Designing a minibinder against a PilZ domain-containing protein

The binder covers a patch of beta strands on its target, a PilZ domain-containing protein, along with a loop near the target's N terminus. The strands present hydrophobic side chains mixed with asparagine, arginine and backbone groups available for hydrogen bonding. All structures and binding effects described here come from computation rather than measurement.

Target sequence: MYPEQKVENRYFPRIRLSMKVDLIRRGQNIGSAVTQDLSLGGMALELEKPNLIPNDIVLLEVWIHGVVQTLRGFVIYTVKNKSGIMLIGMSKEATRAYFNFLRDMNIPLRMVLDKASH

Starting binder, 87 residues: DEEGPHDLSPEQQKAIKKILSAGDKYKDKEISLDELLKIAKKLAKKIGPRIINRMSPLRELIKSINAGESIAAIEEKVKKFINYINV

Folding the sequences together gives this model.
């Protein structure tokens, strides 16, 4: 029973930023989405069509400065055309690109929770 | 209204990234079965049961390891885990 139970249901603040995301499964584009918000650890997506199943893994292609980056996401929920995505993997290159992009957008990514760190 | 997804702590993110990477490396024959199992068992504790239990192939692999099931049973769970992460 530890400090994480006293904080909000997330470690990184969300910022409202709309970004196009292409959804990939088994090498195929299965549709697109637009972020409603996002953070270093997750995204809320508005889906073109409700094709993401909770507990599945999906690849997310995002365009950052003209370069596509691929993120591995875990589907937390899908309700109608909205899905919550937890980011669970990305290459070193994609990590750098995504994290730097969010930092450059001057979002409050410096976490109040992070100073309380564990 | 939906809030957004629950996310992971920095330590949990590192742990799940490493487990998935170990799965990829095992698929590519870069690490042994024993190495994969040690990594998965060790790092699943850092991720916690709420997330692990939702990833059925990973959950079942961890349960099999902890129960000391046969190598054949564990290998079958590993195959399902690899298929799950290979999107």
């Amino acid at each position: 029973m530890y400090p994480e139970q006293k904080v909000e249901n997330r470690y990184f603040p969300r910022i409202r930023l709309s970004m196009k995301v292409d959804l990939i499964r088994r090498g195929q584009n299965i549709g697109s989405a637009v972020t409603q918000d996002l953070s270093l650890g997750g995204m809320a997506l508005e889906l073109e069509k409700p094709n993401l199943i909770p507990n599945d893994i999906v690849l997310l292609e995002v365009w950052i400065h003209g370069v596509v980056q691929t993120l591995r996401g875990f589907v937390i929920y899908t309700v109608k055309n909205k899905s919550g995505i937890m980011l669970i993997g990305m290459s070193k290159e994609a990590t750098r690109a995504y994290f730097n992009f969010l930092r450059d957008m001057n979002i409050p990514l410096r976490m109040v929770l992070d100073k309380a760190s564990h | 209204d939906e809030e957004g997804p629950h996310d992971l702590s920095p330590e949990q993110q590192k742990a799940i990234k490493k487990i998935l990477s170990a799965g990829d490396k095992y698929k590519d024959k870069e690490i042994s079965l024993d190495e994969l199992l040690k990594i998965a068992k060790k790092l699943a504790k850092k991720i916690g049961p709420r997330i692990i239990n939702r990833m059925s192939p990973l959950r079942e692999l961890i349960k099999s390891i902890n129960a000391g099931e046969s190598i054949a049973a564990i290998e079958e769970k590993v195959k399902k885990f690899i298929n799950y992460i290979n999107v």

In the starting model, the binder's N-terminal loop lies along target R10, Y11 and F12. Binder helix 1 sets I16 and L20 against target I88, and its D24 forms a salt bridge with target R72. Binder R54 and Y84 both hydrogen bond to target N55. Each variant is made from and compared with the working design, the best so far, which is initially this sequence. All substitutions are in the binder.

With E3Q/Y84F, predicted binding is much weaker. Loop position 3 has no lasting contact either way. In helix 5, F84 still rests against target I57 but lacks the hydroxyl that bonds to the backbone of target N55. The binder moves, and its D7 loses target R10 and Y11. The missing hydroxyl is the likelier cause, though it is not tested alone. Neither substitution is kept.

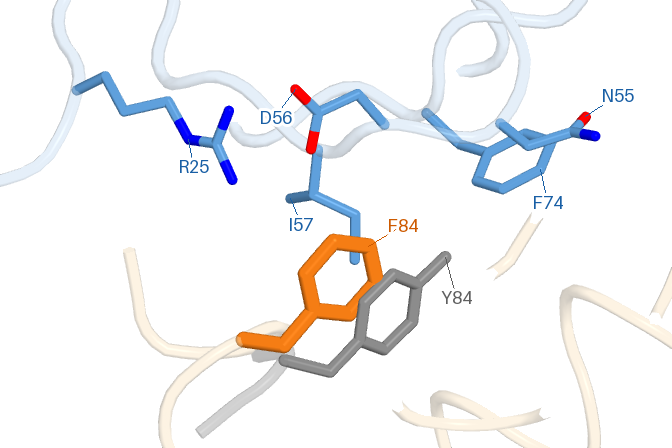
Y84F near target N55, D56 and I57, with the old side chain gray, the new one orange and target residues blue. Dashes in these pictures mark polar contacts in a single prediction; the description keeps to bonds found in a majority of the models.

E3D/L20M improves predicted binding. Position 3 still makes no stable contact, and M20 in helix 1 meets target R72 and I88 as leucine does. The gain appears at binder Q13, which now hydrogen bonds to the backbone of target L40 and L87. Flexible methionine may let the helix settle more closely, but the two substitutions cannot be separated. This variant becomes the working design.

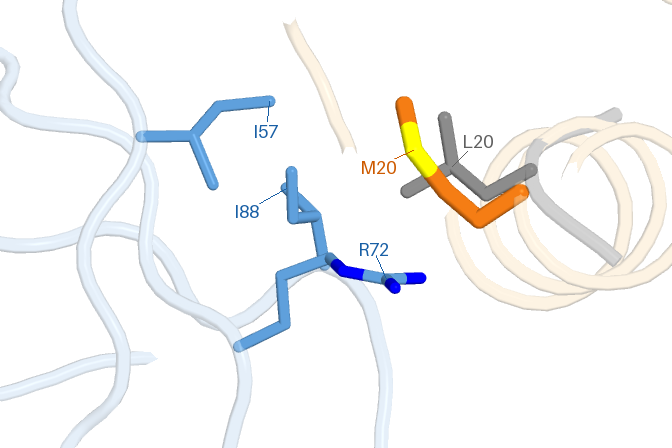
L20M beside target I57, R72 and I88.

H6G/K17N leaves predicted binding about the same. Glycine gives up most of loop residue H6's contact with target I76, while N17 in helix 1 bonds to the backbone of target G89, which lysine only grazes. Binder P5 takes up contact with target I76, but binder Q13 loses its bond to target L87. Gains and losses seem to cancel, and the working design stands.

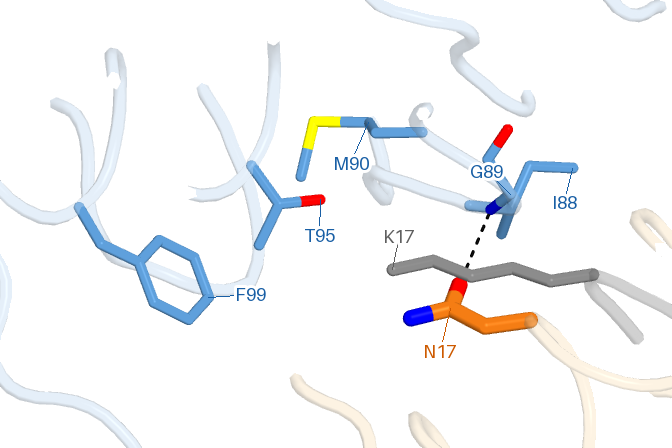
K17N with target I88, G89, M90, T95 and F99.

For D7G/M20F, predicted binding is greatly reduced. Binder D7 lies against target R10, F12 and G41 and bonds to the backbone of target Y11 and F12, and glycine keeps none of this. Binder F20 retains target I88 and trades R72 for I57. The binder repositions, losing its Q13 backbone bonds. Removing the loop side chain, adding a rigid ring to helix 1, or both could be responsible. The pair is dropped.

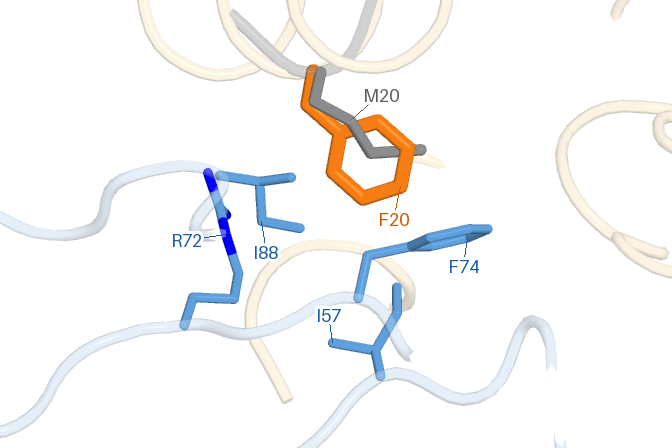
M20F among target I57, R72, F74 and I88.

The variant P10L/N86A has much weaker predicted binding. P10, at the start of helix 1, touches target F12, whereas leucine finds no lasting partner. Near the binder's C terminus, A86 loses the backbone hydrogen bond that N86 makes to target R26. The binder also slips away from target Y11. Loosened contacts at both ends of the chain may explain the result, and neither substitution carries forward.

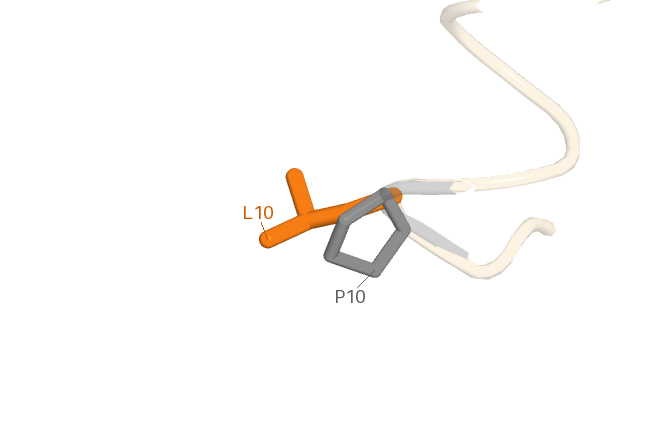
P10L, with no target residue near enough to be drawn.

S9T/M20F sharply reduces predicted binding. In the working design, loop residue S9 contacts target Y11, and M20 contacts target R72 and I88. The variant cannot be placed reliably on the target, so its contacts are unknown. M20F is common to this loss and an earlier one, which suggests that a ring fits poorly here, although each time it has a partner. The working design stays.

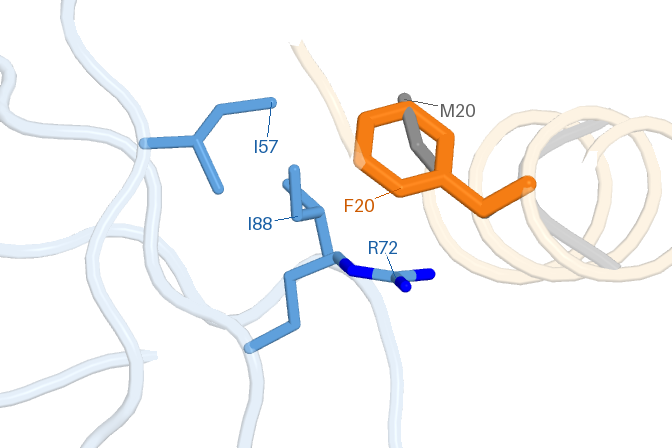
M20F shown with target I57, R72 and I88.

With D7F/L8W, predicted binding is stronger. Both positions are in the binder's N-terminal loop. F7 keeps contact with target R10 but gives up aspartate's backbone bonds to target Y11 and F12, so those bonds appear dispensable in this setting. W8 spans target I76 and M86, where leucine reaches only M86. The binder settles differently, with its Q13 bonding to the backbone of target G41 instead of L40. Broader aromatic coverage plausibly outweighs the lost polar contacts, though neither ring is tested alone. Both join E3D/L20M in the working design.

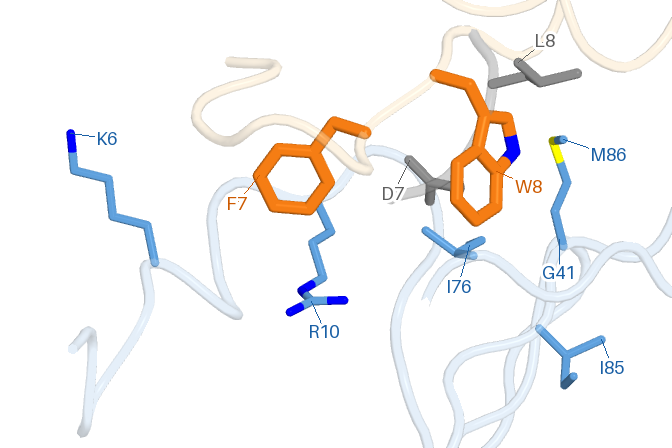
D7F/L8W with target K6, R10, G41, I76, I85 and M86.

P10F/R54Q makes predicted binding far weaker. Binder P10 now rests on target Y11, a contact phenylalanine does not maintain. In helix 3, R54 stretches across target N55, F74 and I76, bonding to N55 and the I76 backbone. The shorter glutamine holds only N55, and the binder shifts. Lost reach at position 54 is a reasonable explanation, with a possible share for position 10. The variant is set aside.

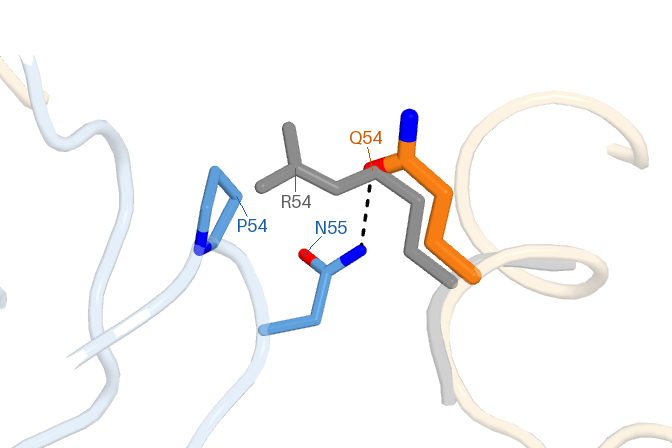
R54Q next to target P54 and N55.

After K17L/M55W, predicted binding is greatly reduced. In the working design, binder K17 leans on target I88 and binder loop residue M55 on target F74. No dependable arrangement emerges for the variant. Since position 17 accepts asparagine in an earlier variant, suspicion falls more on the bulky tryptophan, but there are no new contacts to confirm this. Neither substitution is adopted.

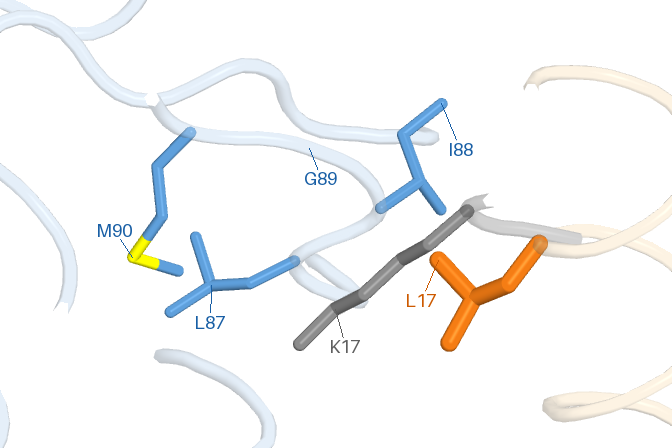
K17L alongside target L87, I88, G89 and M90.

Y84F/I85L, both in helix 5, gives much weaker predicted binding. F84 again keeps target I57 and loses the bond to the target N55 backbone. Binder I85 sits against target I57 and makes a backbone hydrogen bond to target R72, whereas leucine only brushes them. The binder moves, and its Q13 loses target G41. The repeated loss with Y84F supports a role for the hydroxyl without isolating it. The working design is retained.

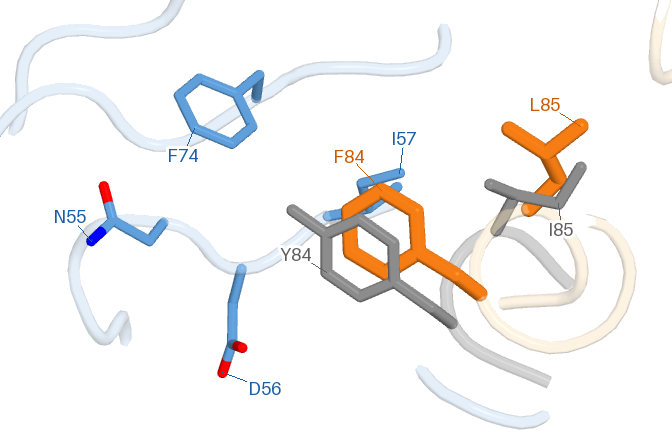
Y84F/I85L near target N55, D56, I57 and F74.

With D3L/K17F, predicted binding is essentially unchanged. Binder L3 only skims target I76 and Y77, while F17 extends lysine's contact with target I88 to G89 and M90. As the binder adjusts, its Q13 exchanges target G41 and M86 for L40 and F12. The added hydrophobic contact may be offset by this rearrangement, and the pair is not carried forward.

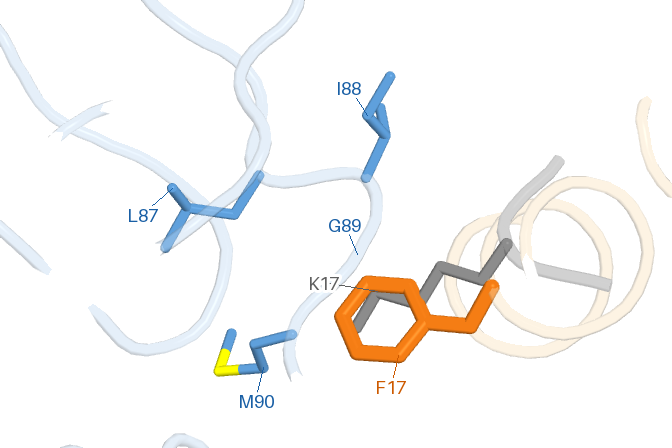
K17F alongside target L87, I88, G89 and M90.

D1N/P10M makes no appreciable difference to predicted binding. The binder's first residue loses only a faint contact with target N9. M10 lies against target F12 in place of proline's contact with Y11. Proline therefore seems replaceable, perhaps because methionine, unlike leucine or phenylalanine in earlier variants, stays in touch with this target loop. The working design remains as it is.

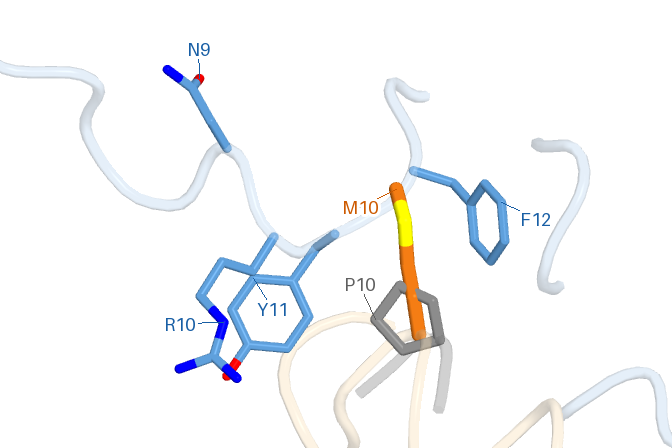
P10M with target N9, R10, Y11 and F12.

For D24Y/R54N, predicted binding is far weaker. Tyrosine removes the charge that pairs binder D24 with target R72, and asparagine is probably too short to span target N55, F74 and I76 as binder R54 does. The modelled complex is too uncertain to show new contacts, and either substitution could account for the loss. Both are discarded.

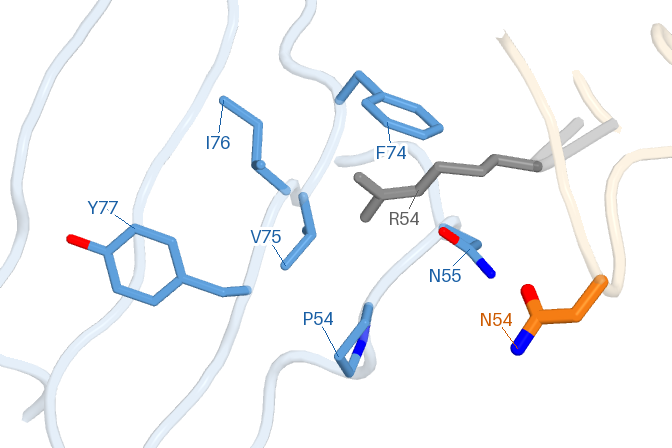
R54N with target P54, N55, F74, V75, I76 and Y77.

Q13L/I85Y reduces predicted binding by a wide margin. Binder Q13 bonds to the backbone of target G41 and L87, which a leucine side chain cannot do. Tyrosine at binder position 85 may also crowd the spot where isoleucine meets target I57. Both explanations are inferred from the old contacts, since the variant has no trustworthy placement. It is not kept.

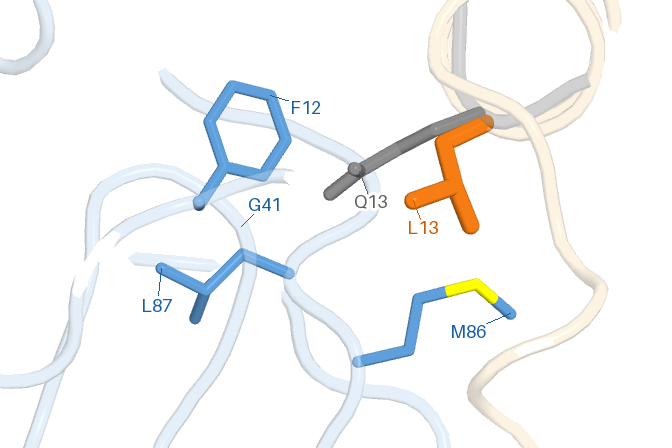
Q13L among target F12, G41, M86 and L87.

With W8Y/R54Q, predicted binding is much reduced. Binder Y8 keeps target I76, leaves M86, and picks up F74 and a hydrogen bond to N55. Binder Q54 retains only a glancing contact with target N55. The binder is displaced, and its Q13 loses its bonds to target G41 and L87. Tyrosine's new contacts apparently do not make up for these losses, so the working design holds.

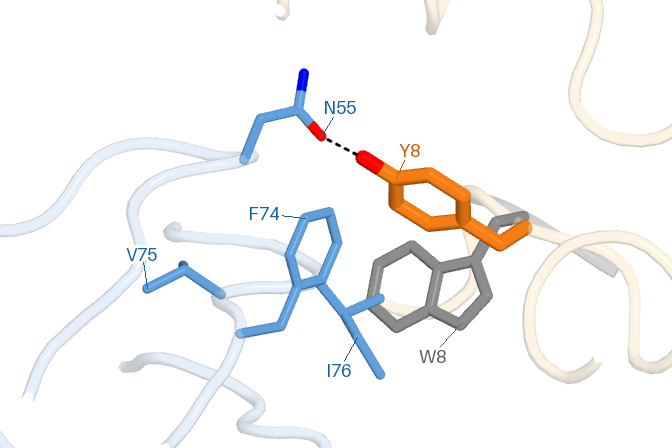
W8Y near target N55, F74, V75 and I76.

Q13E/Y84E weakens predicted binding greatly. Binder E13 still touches target M86 but makes none of glutamine's backbone bonds, plausibly because a carboxylate cannot donate to carbonyl oxygens. Binder E84 leaves target N55 and I57 for a salt bridge with target R26, and the binder sits in a different orientation. The new charge pair does not appear to compensate, and the variant is dropped.

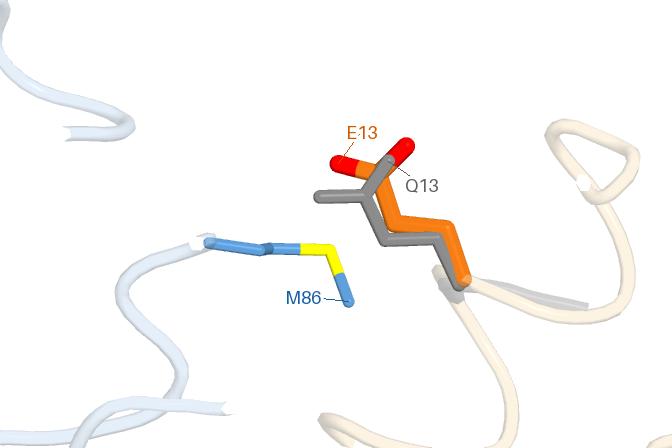
Q13E beside target M86.

The best design overall carries E3D/D7F/L8W/L20M. Its predicted binding is stronger than that of the starting binder, and its interface is modelled with confidence.

Final sequence: DEDGPHFWSPEQQKAIKKIMSAGDKYKDKEISLDELLKIAKKLAKKIGPRIINRMSPLRELIKSINAGESIAAIEEKVKKFINYINV

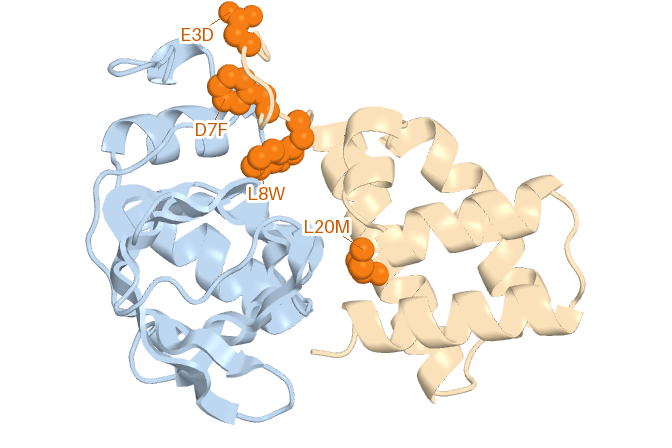
The whole final complex, with the target pale blue, the binder pale orange and the side chains that differ from the start as orange spheres.

The predictions favor a binder that covers the target's hydrophobic strands while hydrogen bonding to nearby backbone. Coverage comes from aromatic residues at binder positions 7 and 8, against target R10, I76 and M86, and from binder I16 and a flexible M20 against target I88. Binder M55 covers target F74, and binder I85 and V87 cover target I57. The favored polar residues are glutamine at 13 for the backbone of target G41 and L87, arginine at 54 for target N55 and the I76 backbone, tyrosine at 84 for the target N55 backbone, and aspartate at 24 opposite target R72.

Because every variant changes a pair of residues, these individual roles remain inferences. The predictions argue against shortening binder R54, removing the hydrogen bond donors at 13 or 84, placing glycine at 7, or putting aromatic rings at 20, 24, 55 or 85. Binder positions 1, 3, 6 and 17 appear more tolerant, and position 10 accepts methionine, though variants with leucine or phenylalanine there fare poorly. Added aromatic bulk is favored at positions 7 and 8, in a design that keeps the polar contacts of positions 13, 24, 54 and 84.